# Shaping a minibinder against a DUF3833 protein

Our target is a DUF3833 domain-containing protein from Pseudomonadota.

Target sequence: MPRPSLAAALALAATLSGCGGQSLDDYAAGTPRLDLREYLDGPLAASGIFFGRSGEAELRFTVDMVGEWEGSTGTLAEDFVYSDGRTEQRTWTLTFTDDRNFTATAHDVEGEAVGAQSGSAATMRYRLRLKREGGDEITVSMEDWFYLTEDGTLINRARMSKFGVTVGELIVTFRKLPR

Starting binder: SILQELKAEFAEIAKKLNPAQRQEMENFVAGMQQHVAEVEPGDLTDEALQNDQDVVEELLGAFHKRNPDVPAETVKQLISVIKKIIAQLYKEKR

A model of the two together, with the target as the first chain:
């Protein structure tokens, strides 16, 4: 009775989301510890693959990034190069409200992304505006998970969905570059 | 209500599907309703509706590709009623 009334409803909503039904606190004791305020500081590079609905790799990309932080607020400037020749730019503004929780904004994000970090992992949920072939714009739901590995590589696995249906997945690897 | 009538039409068409397929289509309509509920009313434009309806066609086409046992006419009926559902959701939210 006590847990079912309020906590069960909230916990159910939280645990029903995304990639394999995982909870952020499953990683709380994990190492190495990820702190995005430290990891996303200075120059970084990433390589990523978008997998479409068939499970085939449909688009490959690289990202050059620079993170800059002032206290609990930071920016992450991203310069994308896609395998189809397109380029894109996005700058995230991230704001931590405590050591765990953050929000983020970007020009192609509806409202705010909401995220958190714990132990070796972080997660972020947001709605992303996508420009499709033909110029049509759709909004998809994104659920990103980030996992720090012992060699300092950050692995991002992101689920893209529309109307609750998985329409794609991204795998992105980040590495910090020398200053 | 018009939405209730459309959902009833959807349910009748969905009876032609096996249980897993039916659950998938029910989840699709529920996800669509949640999507529209989350969008600011000013962003529910005629262009946005058209784009969402095009996505319905694409996703139901993919559903049919994964479920070749479903008759083409059933898929067409699903597309038609689901497009009406999202149009009605837009109308009620605006």
């Amino acid at each position: 009775m006590p847990r079912p009334s309020l906590a069960a409803a909230l916990a159910l909503a939280a645990t029903l989301s995304g990639c394999g039904g995982q909870s952020l606190d499953d990683y709380a004791a994990g190492t190495p510890r990820l702190d995005l305020r430290e990891y996303l500081d200075g120059p970084l590079a990433a390589s990523g693959i978008f997998f479409g609905r068939s499970g085939e790799a449909e688009l490959r990309f690289t990202v050059d990034m620079v993170g800059e932080w002032e206290g609990s607020t930071g920016t992450l400037a991203e310069d994308f190069v896609y395998s189809d020749g397109r380029t894109e730019q996005r700058t995230w503004t991230l704001t931590f409200t405590d050591d765990r929780n953050f929000t983020a904004t970007a020009h192609d994000v509806e409202g705010e992304a909401v995220g958190a970090q714990s132990g070796s992992a972080a997660t972020m949920r947001y709605r992303l505006r996508l420009k499709r072939e033909g110029g049509d714009e759709i909004t998809v739901s994104m659920e990103d998970w980030f996992y720090l590995t012992e060699d300092g590589t950050l692995i991002n696995r992101a689920r893209m969905s529309k109307f609750g249906v998985t329409v794609g997945e991204l795998i992105v690897t980040f590495r910090k570059l020398p200053r | 209500s018009i939405l209730q009538e459309l959902k009833a039409e959807f349910a009748e068409i969905a009876k032609k599907l096996n249980p897993a397929q039916r659950q998938e289509m029910e989840n699709f309509v529920a996800g669509m309703q949640q999507h529209v509920a989350e969008v600011e009313p000013g962003d529910l434009t005629d262009e946005a509706l058209q784009n969402d309806q095009d996505v319905v066609e694409e996703l139901l086409g993919a559903f049919h590709k994964r479920n070749p046992d479903v008759p083409a006419e059933t898929v067409k009926q699903l597309i038609s009623v689901i497009k009406k559902i999202i149009a009605q959701l837009y109308k009620e939210k605006r």

Every structure and binding outcome here comes from prediction, and nothing has been measured.

## Helix 3 and the target's charged residues

We begin with D54N, in the binder's helix 3, where D54 sits close to the target's D136, another negative charge. The predicted verdict is improved binding, so this becomes the running best. N54 only grazes the target's R132 and D136, which suggests that the gain comes from relieving repulsion.

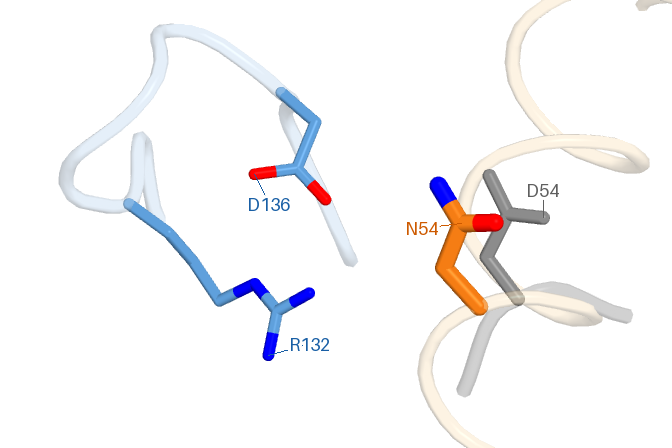
D54N, with the old side chain in gray, the new one in orange, and target residues R132 and D136 in blue. In every panel, a dashed line is a polar contact in that particular model; the text goes by what most predictions agree on, which may be fewer bonds.

Nearby, take D52E. The binder's D52 forms a salt bridge with the target's K162 and rests against its F163. In the prediction, this substitution leaves binding about as it is. E52 keeps both contacts, so the extra length seems tolerated, although binder H35 leaves target T139. We keep D52.

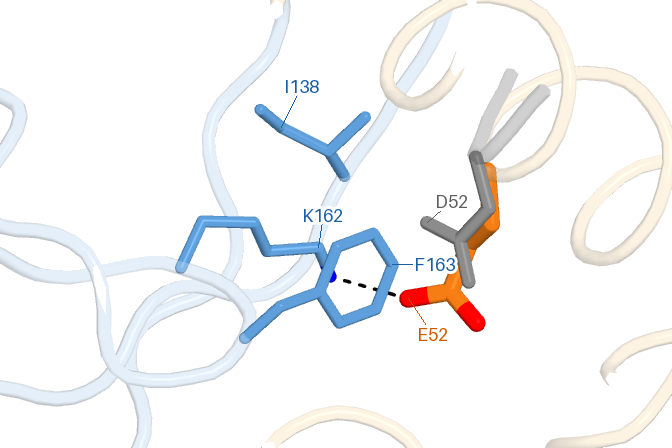
D52E beside target residues I138, K162 and F163.

Further along comes A62D, at an alanine that just brushes the target's R53. With this substitution, predicted binding improves. D62 forms a salt bridge with R53, apparently outweighing the hydrogen bond and salt bridge that binder residues H35 and E38 lose with target R127. We carry A62D forward.

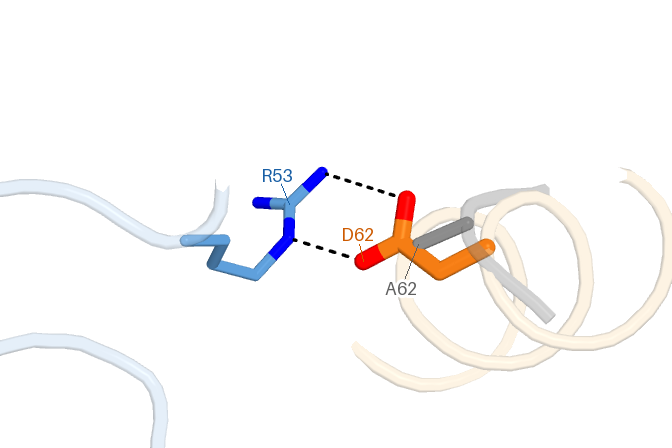
A62D beside the target's R53.

## Around the target's F163

Now to helix 2 and F28H. The binder's F28 lies against the target's F163 and V165. When we model this substitution, it appears to impair binding severely. H28 still meets V165, but trades packing against F163 for a hydrogen bond to its backbone. A polar ring probably suits this hydrophobic patch poorly, and F28 stays.

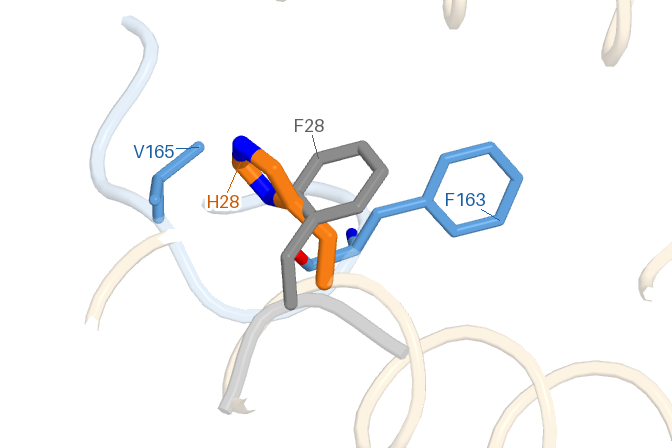
F28H with target residues F163 and V165.

Back in helix 3, V55D replaces a valine nestled against the target's I138 and F163. The binder bearing it is predicted to engage far less tightly than the running best. D55 keeps I138 and forms salt bridges with target R132 and K162, but loses F163. The new charge pairs likely cannot repay the lost packing and the cost of stripping water from a carboxylate.

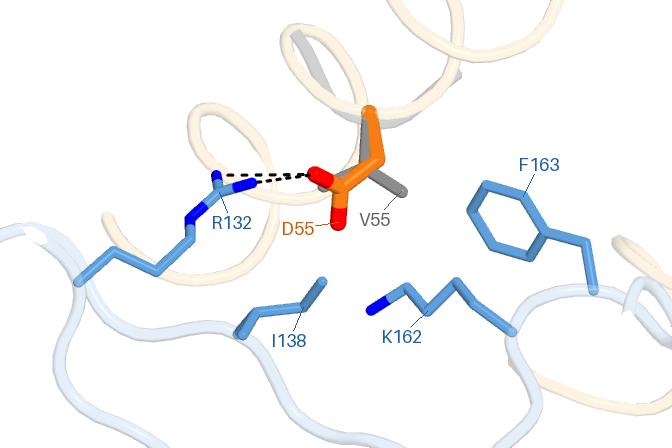
V55D among target residues R132, I138, K162 and F163.

## The loop after helix 2

Consider E40L. The binder's E40 leans on the target's E110 and hydrogen-bonds to it through its own backbone. Following this substitution, we expect binding about as tight as the running best's. L40 preserves both contacts, and the backbone of binder E38 gains a hydrogen bond to target R127. The side chain seems to matter little, and we keep E40.

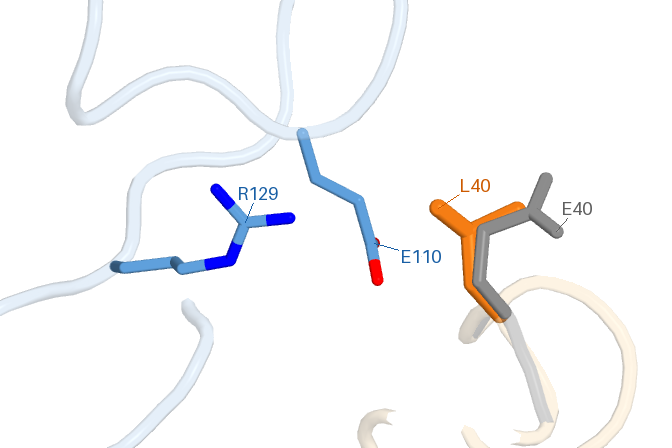
E40L with target residues E110 and R129.

Next door, V39S replaces a valine in faint contact with the target's E110. The computed verdict is improved binding. S39 hydrogen-bonds to target R127, and binder E38 regains its salt bridge there. A small hydroxyl side chain plausibly suits this charged neighborhood better than valine. V39S joins the running best.

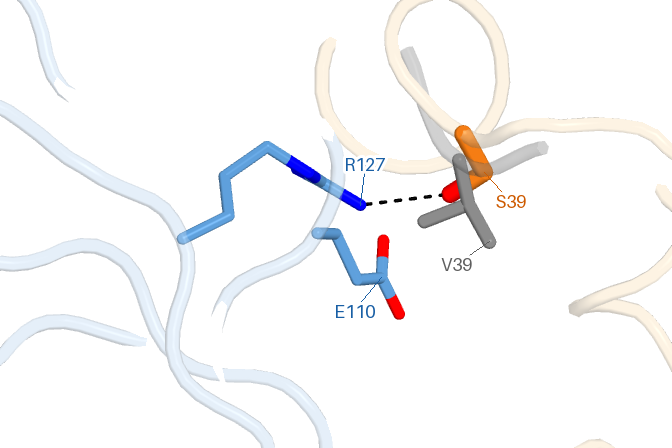
V39S with target residues E110 and R127.

## The face formed by helices 2 and 3

With V55W, we return to the helix 3 valine that touches the target's I138 and F163. In the model, this substitution greatly weakens binding. W55 reaches target R53, I138, K162 and V167 but loses F163, while binder E58 loses its salt bridge to target R132. The bulky ring probably distorts the fit. Notice that both replacements for V55 give up F163.

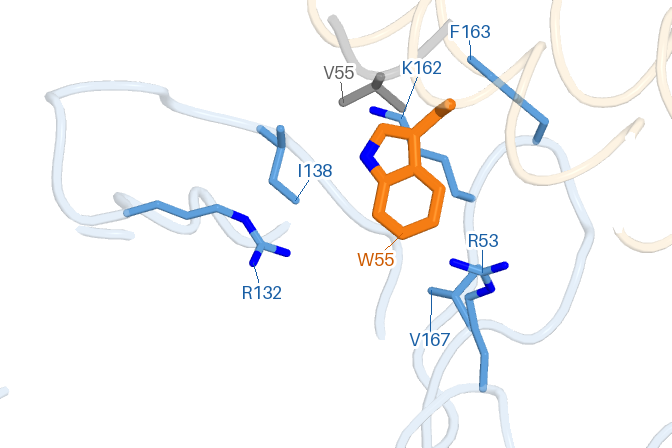
V55W among target residues R53, R132, I138, K162, F163 and V167.

In helix 2, M32I changes a methionine that also rests on the target's F163. If we made it, the prediction is that binding would hardly change. I32 keeps the contact, suggesting that an aliphatic side chain of similar size can serve. M32 stays.

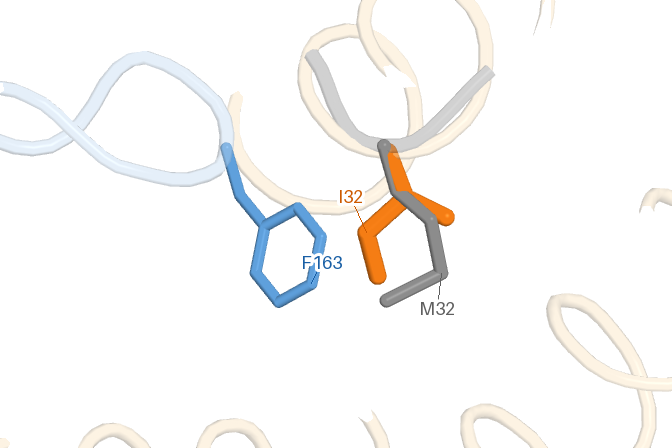
M32I beside the target's F163.

What about D52I, at the helix 3 aspartate that pairs with the target's K162 and touches F163? Modeled, it appears to impair binding greatly. This variant cannot be placed reliably on the target, so we have no new contacts to read. Since glutamate is tolerated here, losing the negative charge is a likely cause.

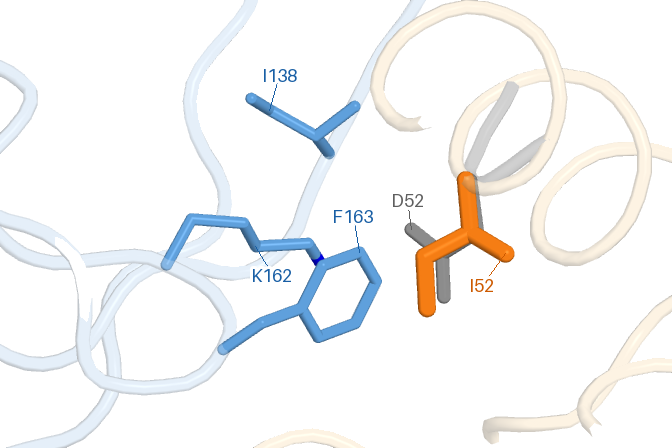
D52I, with the variant laid onto the earlier design's pose, beside target residues I138, K162 and F163.

F28A takes us back to the binder ring that lies against the target's F163 and V165. This variant is predicted to engage less tightly than the running best. A28 scarcely reaches F163, and other contacts go too, including binder L59 against target V165. Both substitutions at 28 point to a need for a large nonpolar surface, though the contacts don't settle why histidine fares worse.

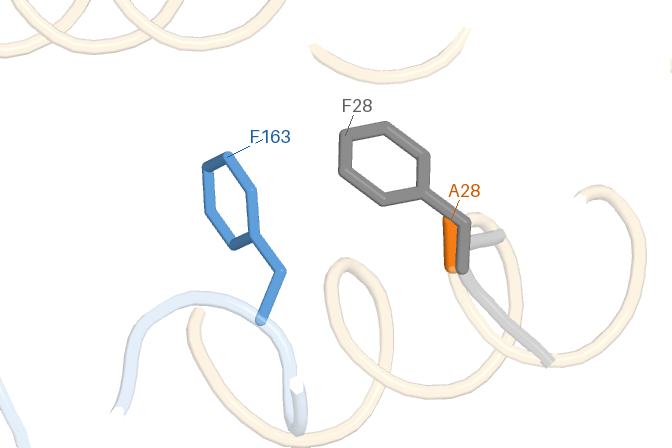
F28A beside the target's F163, with the old binder laid onto the new pose.

At the end of helix 2, E38Y replaces a glutamate that lies along the target's R127 and forms a salt bridge with it. After this substitution, the binder is expected to hold about as tightly as the running best. Y38 only skims R127, so that salt bridge seems dispensable. We leave E38 in place.

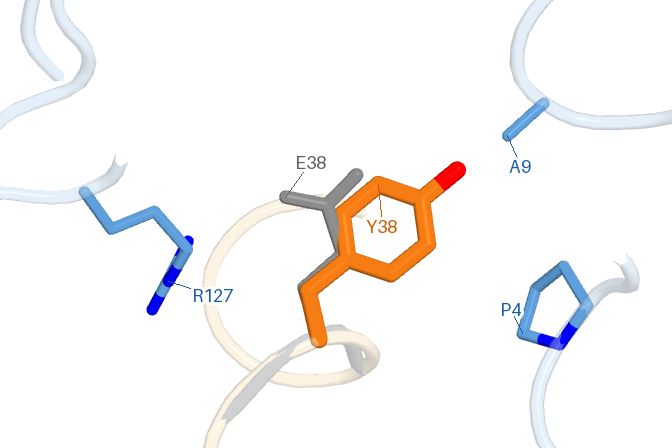
E38Y with target residues P4, A9 and R127, the old binder laid onto the new pose.

M32F revisits the binder methionine that contacts the target's F163. The predicted verdict is sharply reduced binding. F32 still meets F163, while binder H35 stops packing against target K162 and binder D62 settles against target R53. These shifts hardly explain so large a drop; perhaps a rigid ring crowds a space that accepts methionine or isoleucine.

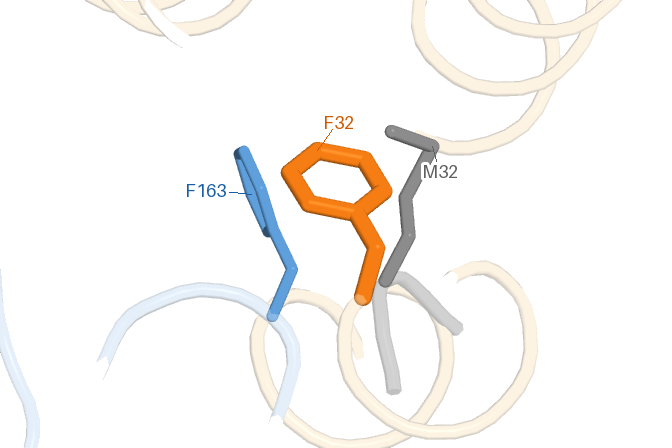
M32F beside the target's F163.

## Opposite the target's arginines

Now E38Q, again at the binder glutamate paired with the target's R127. As computed, it leaves binding essentially as is. Q38 stays against R127, with a hydrogen bond in place of the salt bridge. Again the charge appears optional, and the running best stands.

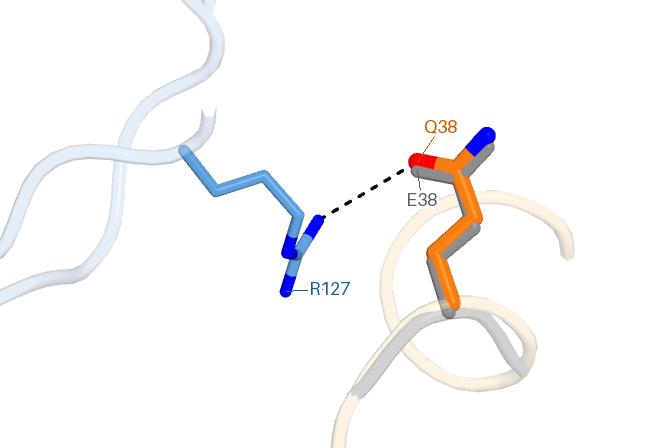
E38Q beside the target's R127.

In helix 3, E58R changes a glutamate that forms salt bridges with the target's R53 and R132. If we made this substitution, we would expect binding to be compromised. R58 touches R53 but brings positive charge close to both arginines, presumably turning attraction into repulsion. We keep E58.

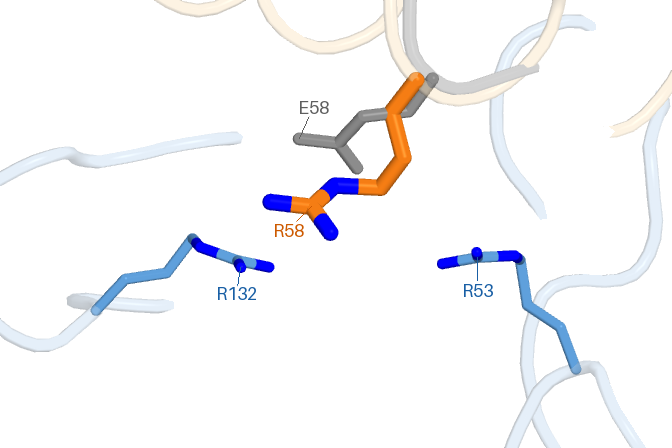
E58R with target residues R53 and R132.

## Helix 1

K7L alters a binder lysine that has no consistent contact with the target. When modeled, it appears to leave binding largely unaffected. L7 makes no lasting contact either, which is probably why, and we retain K7.

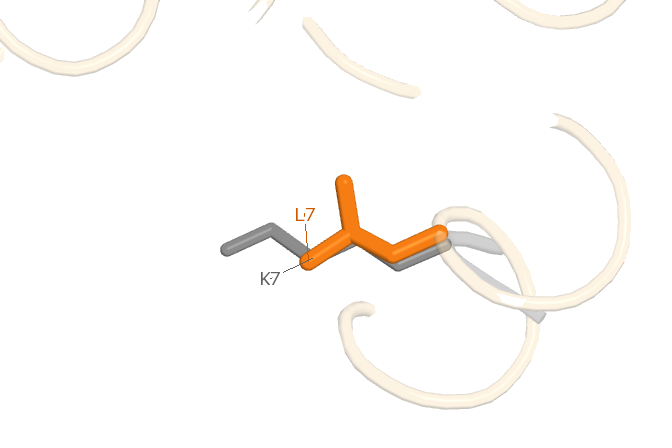
K7L, with no target residue near enough to be drawn.

## The whole interface

The best design overall carries D54N, A62D and V39S. It is predicted to bind far better than the start, and its interface is modeled with confidence.

Final binder: SILQELKAEFAEIAKKLNPAQRQEMENFVAGMQQHVAESEPGDLTDEALQNDQNVVEELLGDFHKRNPDVPAETVKQLISVIKKIIAQLYKEKR

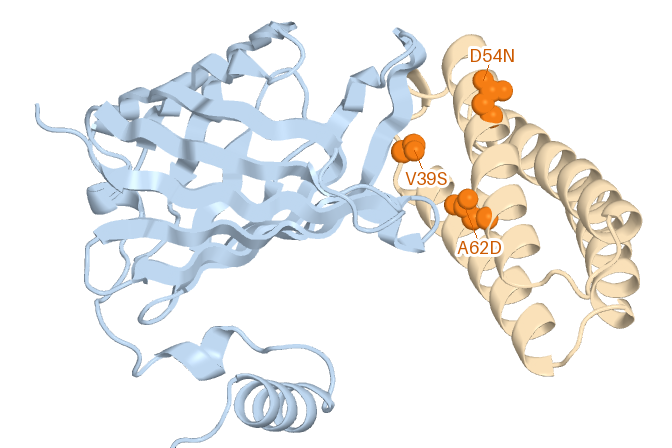
The final complex, with the target in pale blue, the binder in pale orange, and the side chains changed by V39S, D54N and A62D as orange spheres.

So what does this target want? The predictions favor a well-fitted hydrophobic cluster around its F163, I138 and V165. On the binder, that means a large nonpolar ring at 28, methionine or isoleucine at 32, and a compact valine at 55. Binder residues H35, L59 and I86 also touch this patch, though no variant tests them.

Around that cluster, the predictions favor acidic binder residues at 52, facing the target's K162, at 58, facing R53 and R132, and at 62, facing R53. They prefer a neutral residue at 54, near the target's D136, and a small hydrogen-bonding one at 39, near its R127. Binder positions 7, 38 and 40 tolerate the substitutions tried.

They disfavor a small or polar residue at 28, a ring at 32, bulk or negative charge at 55, a hydrophobic residue at 52, and positive charge at 58. In these models, a new salt bridge can help, but it does not make up for lost packing against the target's F163.